Designing a minibinder against a Thermofilum haloacid dehalogenase

The target is a protein from Thermofilum annotated as a haloacid dehalogenase, and the sequence used here may be a single domain of it.

Target sequence: MAHVYREVKRRAELLEKLELAIPGYRGYKERELRREADRLIREHLLRLLEPAYRDFKSLMPLVAERAEMIQLYSQVQALFDRVIAKLRTASYGYSGFFDAVKIREAELDKLLEYDWSLVSSVEKLAKLAREAAASEPAKLGEALSSLRGELLAFEDLLRKREEILRGVAGGS

The binder is a helical miniprotein of 67 residues.

Starting design: MSRRERKEIYLELSEELFQVGLDISKYQQKIADGDDGDNIEEYKKIIKELEKKYESIKKEQKKYADN

Structure prediction before any mutation:
Amino acid sequence: MAHVYREVKRRAELLEKLELAIPGYRGYKERELRREADRLIREHLLRLLEPAYRDFKSLMPLVAERAEMIQLYSQVQALFDRVIAKLRTASYGYSGFFDAVKIREAELDKLLEYDWSLVSSVEKLAKLAREAAASEPAKLGEALSSLRGELLAFEDLLRKREEILRGVAGGS
Amino acid sequence: MSRRERKEIYLELSEELFQVGLDISKYQQKIADGDDGDNIEEYKKIIKELEKKYESIKKEQKKYADN
């Protein structure tokens, strides 16, 4: 009983935070709203990632004159490209999830957790990119390393989220 | 020369500089990977020429950095 109570309270808290951050987001419980929730989270993440990528790109002239930073910059650039491309791409592989009559409560809860983790991570990425763009050249290595670390975590969250969406395809 | 024109030249030189640095990194990686022993000496020669180009562009780029 205590664990059921904490799960219900946690679910309500996550949904409230997500609904506040993403107008129109209603989660995945109602089948009719699943595609809209997915579209809204992806659009929200892109809205923060694209300016972050612009802030990151503004570092290029400083990086160019520091040969030892070029490889790290390229790694971060590749990560930005990958996560942005993944968010922009529609996938037919998720129709089983979107059209399923019933989805286990545990899977719905995990998906809300991942959506919130992604929102939190993209806000941190936006902050890190803004700070990097405003930072002194001496701090460039730290800034790029921090961006790389957070982008790797963000990409891992996206992968885990996709596993949920693909893993429930076809239902039991 | 206007401030805008100086900034455009600075960015063009920065892009060139970045690309040359990236090319150097690519050839260094090829040597580190040990892909083709017959080509290692060729890669080293290419890197030396690219390093000369890199330093030349870097010197030119700095002329426009303060505006």

The site is a mostly helical stretch of the target from M60 to Q77, where the nonpolar M60, P61, V63, A64 and I70 lie alongside the aromatic Y73 and the acidic E65. All structures and binding outcomes here come from computation, and none is measured. Each variant is built on the best design so far, called the template, and compared with it.

The first variant swaps Y to V at position 10, in binder helix 1, and Q to H at position 61, in helix 2. Y10 rests on the target's P61, while Q61 only grazes the target's P61 and E65. Predicted binding is weaker, so the template stays. H61 lies against E65, but V10 finds no steady partner, and binder residues L17, F18 and K58 each lose a contact. Either swap could be responsible.

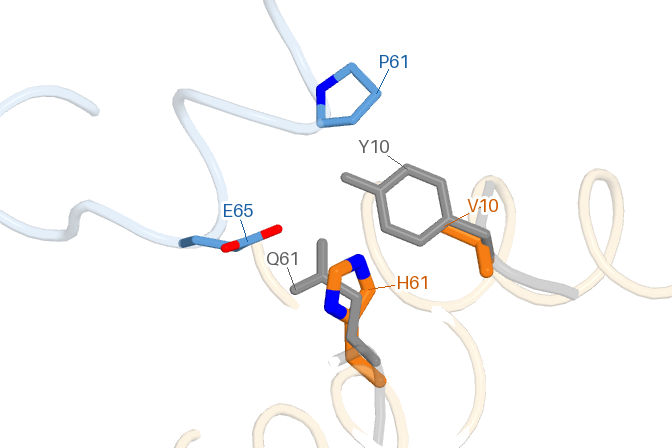
Y to V at position 10 and Q to H at position 61 near target P61 and E65, with old side chains gray, new ones orange and target residues blue. Each close-up shows one of several predicted models, with close polar atoms joined by dashes; a bond that most other predictions lack is treated as absent in the text.

Next comes Y to F at position 54, in helix 2. Y54 touches the target's A67 and hydrogen-bonds to the backbone at A64 and A67. The swap is expected to hurt badly, and the binder can no longer be placed reliably. Phenylalanine lacks only the hydroxyl, which suggests that this group anchors the helix to the target's backbone.

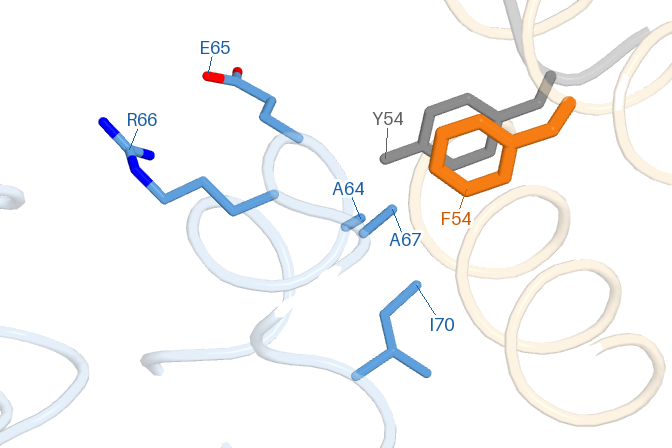
Y to F at position 54, with target A64, E65, R66, A67 and I70.

Another variant swaps S to M at position 14, where the helix 1 serine sits against the target's M60 and P61. The modelled interaction gets much weaker, with no dependable binding arrangement. There is probably too little room here for a long side chain.

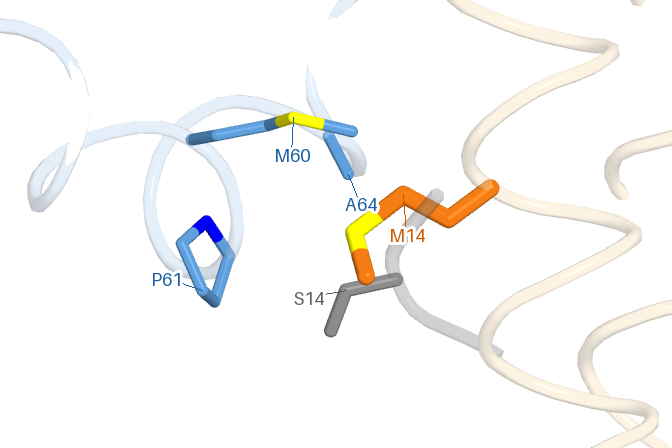
S to M at position 14, with target M60, P61 and A64.

Two helix 1 swaps follow, L to E at position 17 and S to G at position 25. L17 lies across the target's A64 and E65, and S25 just brushes its Q71. Predicted binding is far weaker, and the binder's position becomes uncertain. Glutamate could repel E65 and glycine could loosen the helix, but the effects cannot be separated.

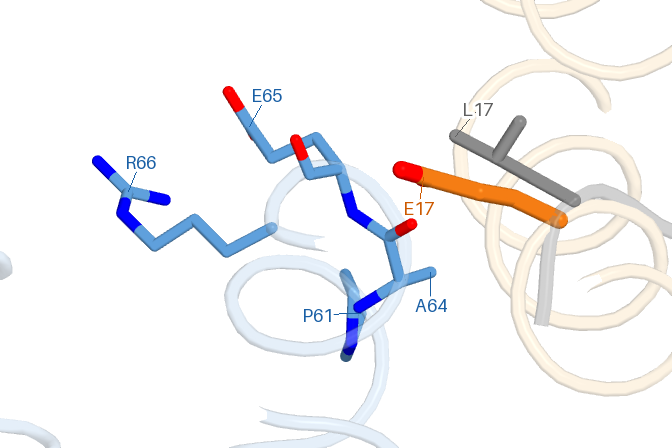
L to E at position 17, overlaid on the template's pose, with target P61, A64, E65 and R66.

The next variant combines Y to F at position 10 with L to Y at position 17. The old residues cover the target's P61 and its A64 and E65, respectively. Together the swaps are expected to hurt greatly, and no trustworthy complex emerges. A ring may fit poorly in the leucine's place, though the hydroxyl lost at position 10 could also matter.

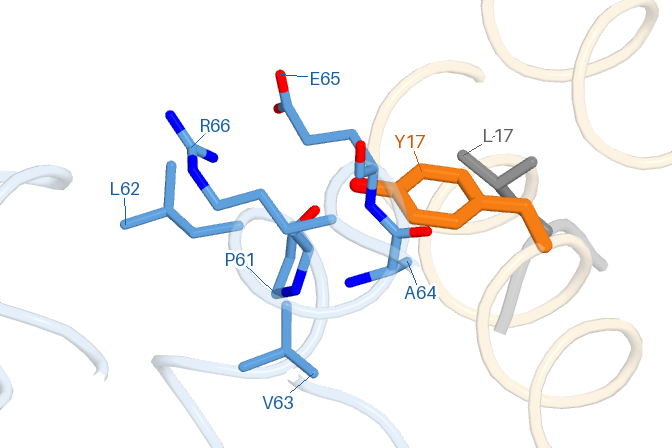
L to Y at position 17, overlaid on the template's pose, with target residues P61 through R66.

Now consider L to Y at position 11 with F to Y at position 18, both in helix 1. L11 hardly reaches the target's P61, whereas F18 nestles among its M60, V63, A64, I70 and Y73. Predicted binding is stronger, and this variant becomes the template. Y18 keeps the same neighbors, and Y11 now lies against M60 and P61. The added nonpolar contact plausibly explains the gain, although neither swap is tested alone.

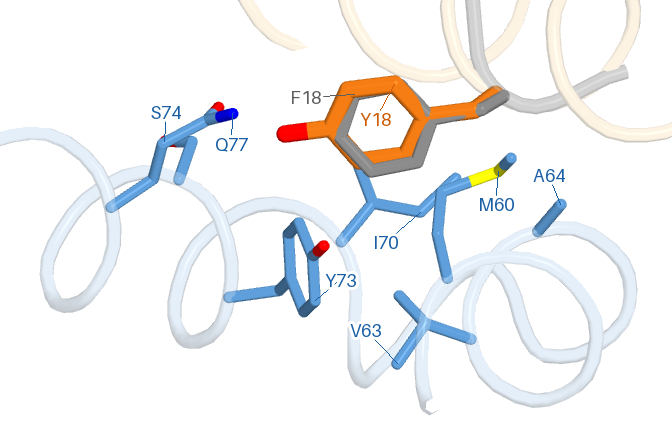
F to Y at position 18, with target M60, V63, A64, I70, Y73, S74 and Q77.

The swap of L to T at position 17 replaces the leucine on the target's A64 and E65. The modelled interaction weakens sharply, and the binder finds no clear placement. Threonine is shorter, more polar and less suited to a helix, so it probably cannot supply leucine's packing.

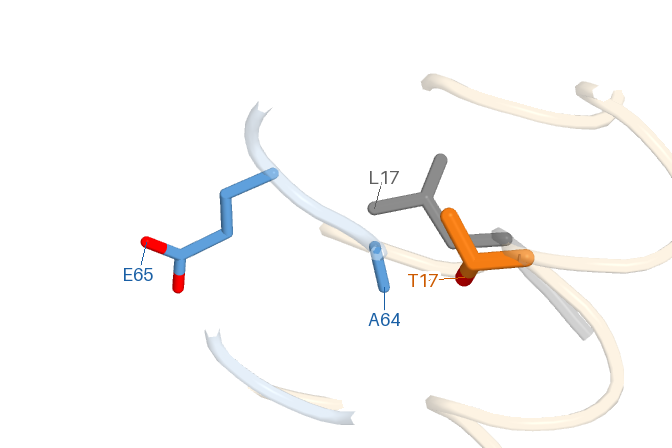
L to T at position 17, with target A64 and E65.

Next are Y to W at position 11 and L to R at position 22, in helix 1. Y11 covers the target's M60 and P61, and L22 leans on its I70. Predicted binding is essentially unchanged, and neither swap is kept. W11 additionally reaches the target's S58, while R22 retains I70 and hydrogen-bonds to the target's S74. New contacts need not bring a net gain, perhaps because fixing a flexible arginine in place has a cost.

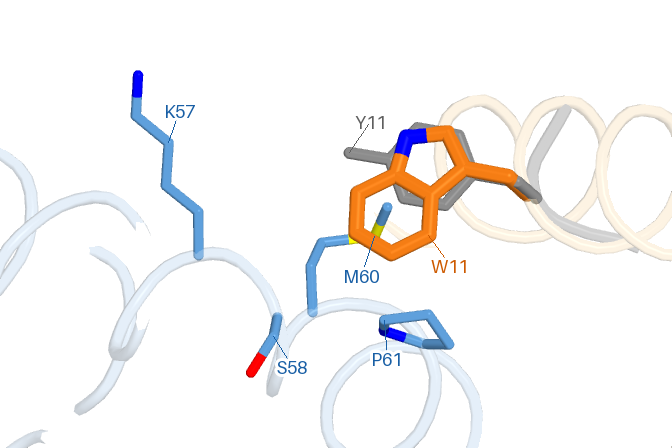
Y to W at position 11, with target K57, S58, M60 and P61.

Another pair is L to A at position 22 and K to F at position 58. L22 touches the target's I70, and K58, in helix 2, lies along the target's E65 and hydrogen-bonds to its backbone. Much weaker binding is predicted, without a reliable pose. Alanine probably falls short of I70, and phenylalanine offers neither lysine's hydrogen bond nor its charge. Either loss could contribute.

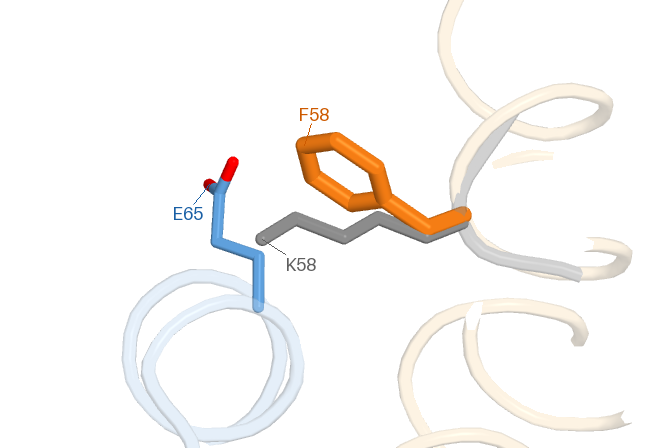
K to F at position 58, overlaid on the template's pose, with target E65.

The following variant swaps Y to L at position 18 and L to I at position 22. Y18 sits in the target's nonpolar patch around V63 and Y73, and L22 adjoins it at I70. The modelled interaction is far weaker. L18 still meets the target's M60, A64, I70 and Y73 but misses V63, and I22 only skims I70 and S74. Poorer filling of this patch is the likely cause, with each swap's share unknown.

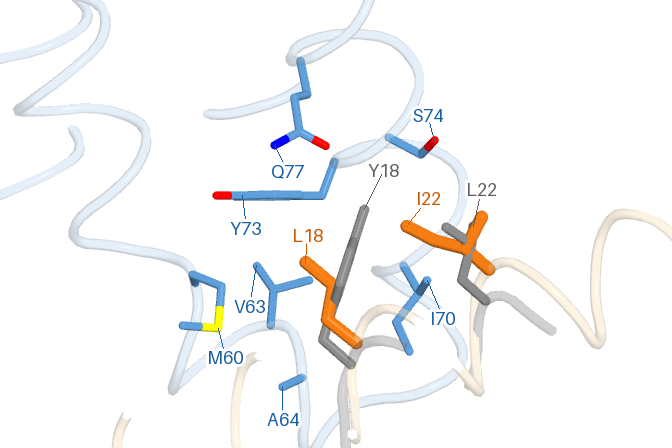
Y to L at position 18 and L to I at position 22, with target M60, V63, A64, I70, Y73, S74 and Q77.

Y to F at position 10 is now paired with K to Y at position 58. Y10 contacts the target's P61, and K58 its E65. Predicted binding falls steeply, and the model cannot settle the binder on the target. Losing a positive charge beside E65 may matter, but so may the change at position 10.

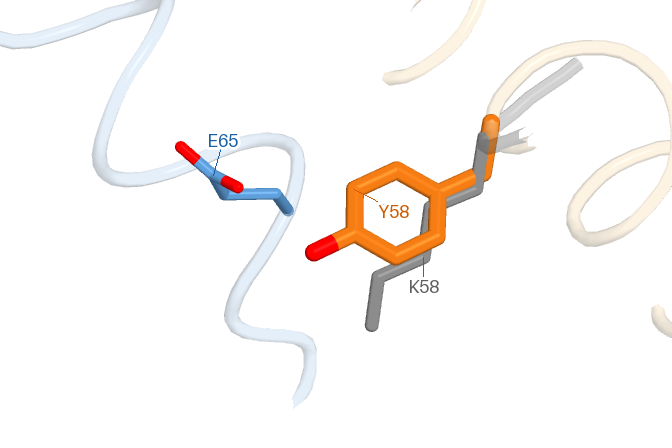
K to Y at position 58, overlaid on the template's pose, with target E65.

Then come L to M at position 22 and S to E at position 25, replacing the leucine on the target's I70 and the serine at the fringe of its Q71. These swaps are expected to hurt severely, and the binding geometry is left unresolved. The contacts do not explain why, especially as a long arginine was tolerated at position 22 in another pairing.

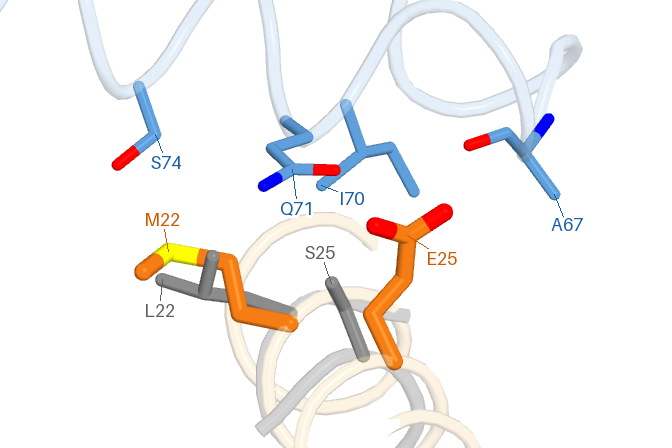
L to M at position 22 and S to E at position 25, with target A67, I70, Q71 and S74.

The next swap is Q to R at position 61, where the binder's glutamine makes only glancing contact with the target's P61 and E65. The modelled interaction gets stronger, and R61 joins Y11 and Y18 in the template. It forms a salt bridge with E65 and a hydrogen bond to the backbone of the target's P61. Meanwhile the binder's Y10 leaves P61 and its K58 lets go of E65. Arginine's reach and positive charge apparently outweigh those losses.

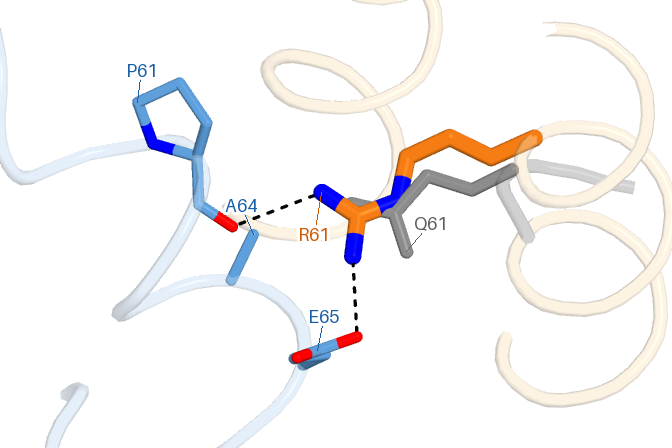
Q to R at position 61, with target P61, A64 and E65.

On this template, L to F at position 17 again replaces the leucine on the target's A64 and E65. Predicted binding is much weaker. F17 touches both residues, and the binder's L22 and R61 even add packing against the target's S74 and E65, respectively. The contacts leave the drop unexplained, though the rigid ring may be the wrong shape.

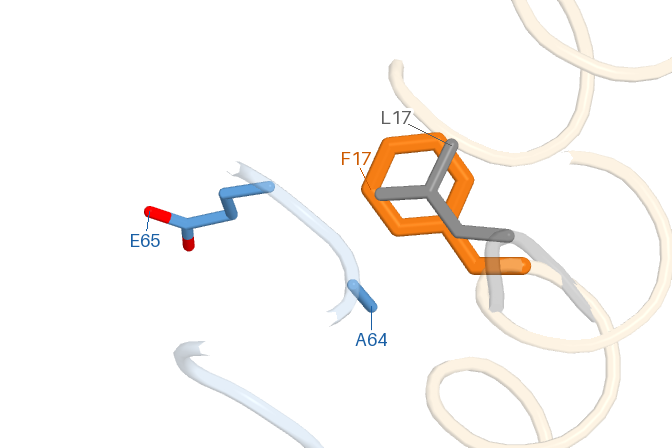
L to F at position 17, with target A64 and E65.

E to Q at position 15 alters a helix 1 residue that rests on the target's M60. The modelled interaction holds about level, and the template keeps E15. Q15 makes the same contact, suggesting that it depends on the side chain's body more than its charge.

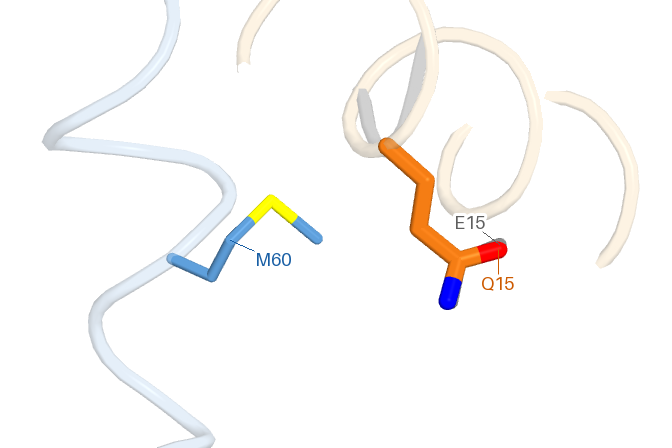
E to Q at position 15, with target M60.

Another variant joins S to F at position 14 with Y to R at position 54. S14 is tucked against the target's M60 and P61, and Y54 in this template hydrogen-bonds to the backbone of its A64. The pair is expected to hurt heavily, and no credible pose is found. Crowding at position 14 and loss of the tyrosine anchor would both fit the earlier single swaps.

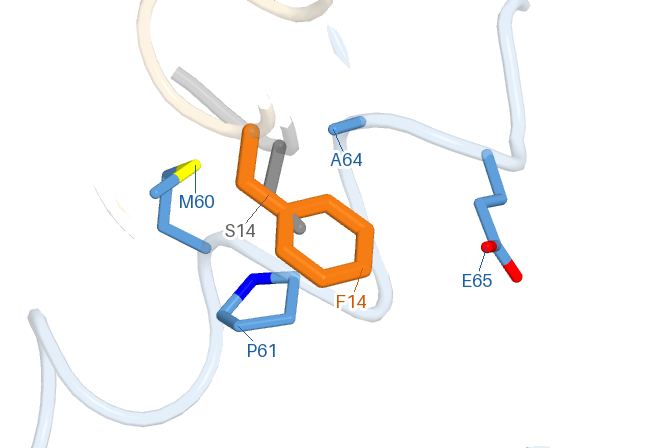
S to F at position 14, with target M60, P61, A64 and E65.

L to I at position 17 changes only the branching of the side chain on the target's A64 and E65. Predicted binding is far weaker, so the leucine stays. I17 keeps A64 but loses E65, and the binder's Y18 slips off A64. The binder's Y10 regains the target's P61, and Y11 hydrogen-bonds to the backbone of the target's K57. Branching nearer the backbone seems to shift how the helix sits.

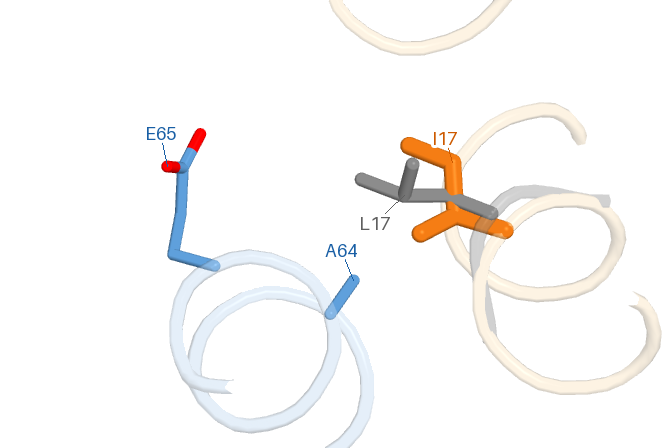
L to I at position 17, with target A64 and E65.

The best design overall carries L to Y at position 11, F to Y at position 18 and Q to R at position 61. Its predicted binding is far stronger than the starting design's, and its interface is modelled with confidence.

Final design: MSRRERKEIYYELSEELYQVGLDISKYQQKIADGDDGDNIEEYKKIIKELEKKYESIKKERKKYADN

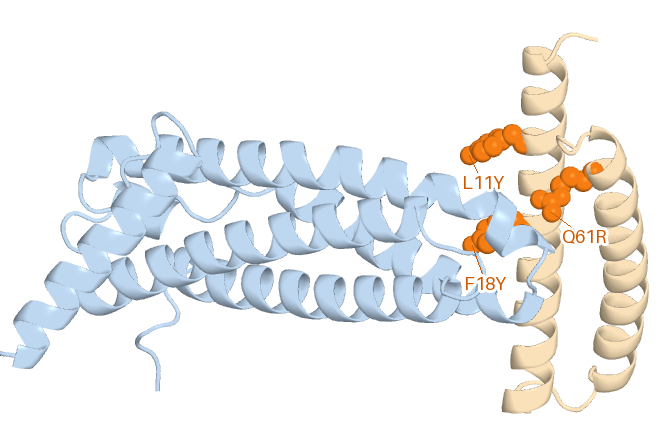
The whole final complex, with the target pale blue, the binder pale orange and side chains that differ from the start as orange spheres.

The predictions favor a binder whose first helix fits closely over the target's nonpolar patch. That means an aromatic ring at binder position 18 among the target's M60, V63, A64, I70 and Y73, and probably another at position 11 over M60 and P61. Position 14 is best kept small, and position 17 favors leucine over every replacement tried. Leucine at position 22 covers the target's I70, though the evidence there comes only from paired swaps, and position 15 accepts glutamate or glutamine.

From the second helix, the predictions favor polar anchors: tyrosine at position 54 for the backbone of the target's A64, and arginine at position 61 for its E65 and the backbone of its P61. They argue against bulk at position 14, reshaping the leucine at position 17, removing the hydroxyl at position 54 and, less certainly, putting an aromatic ring at position 58.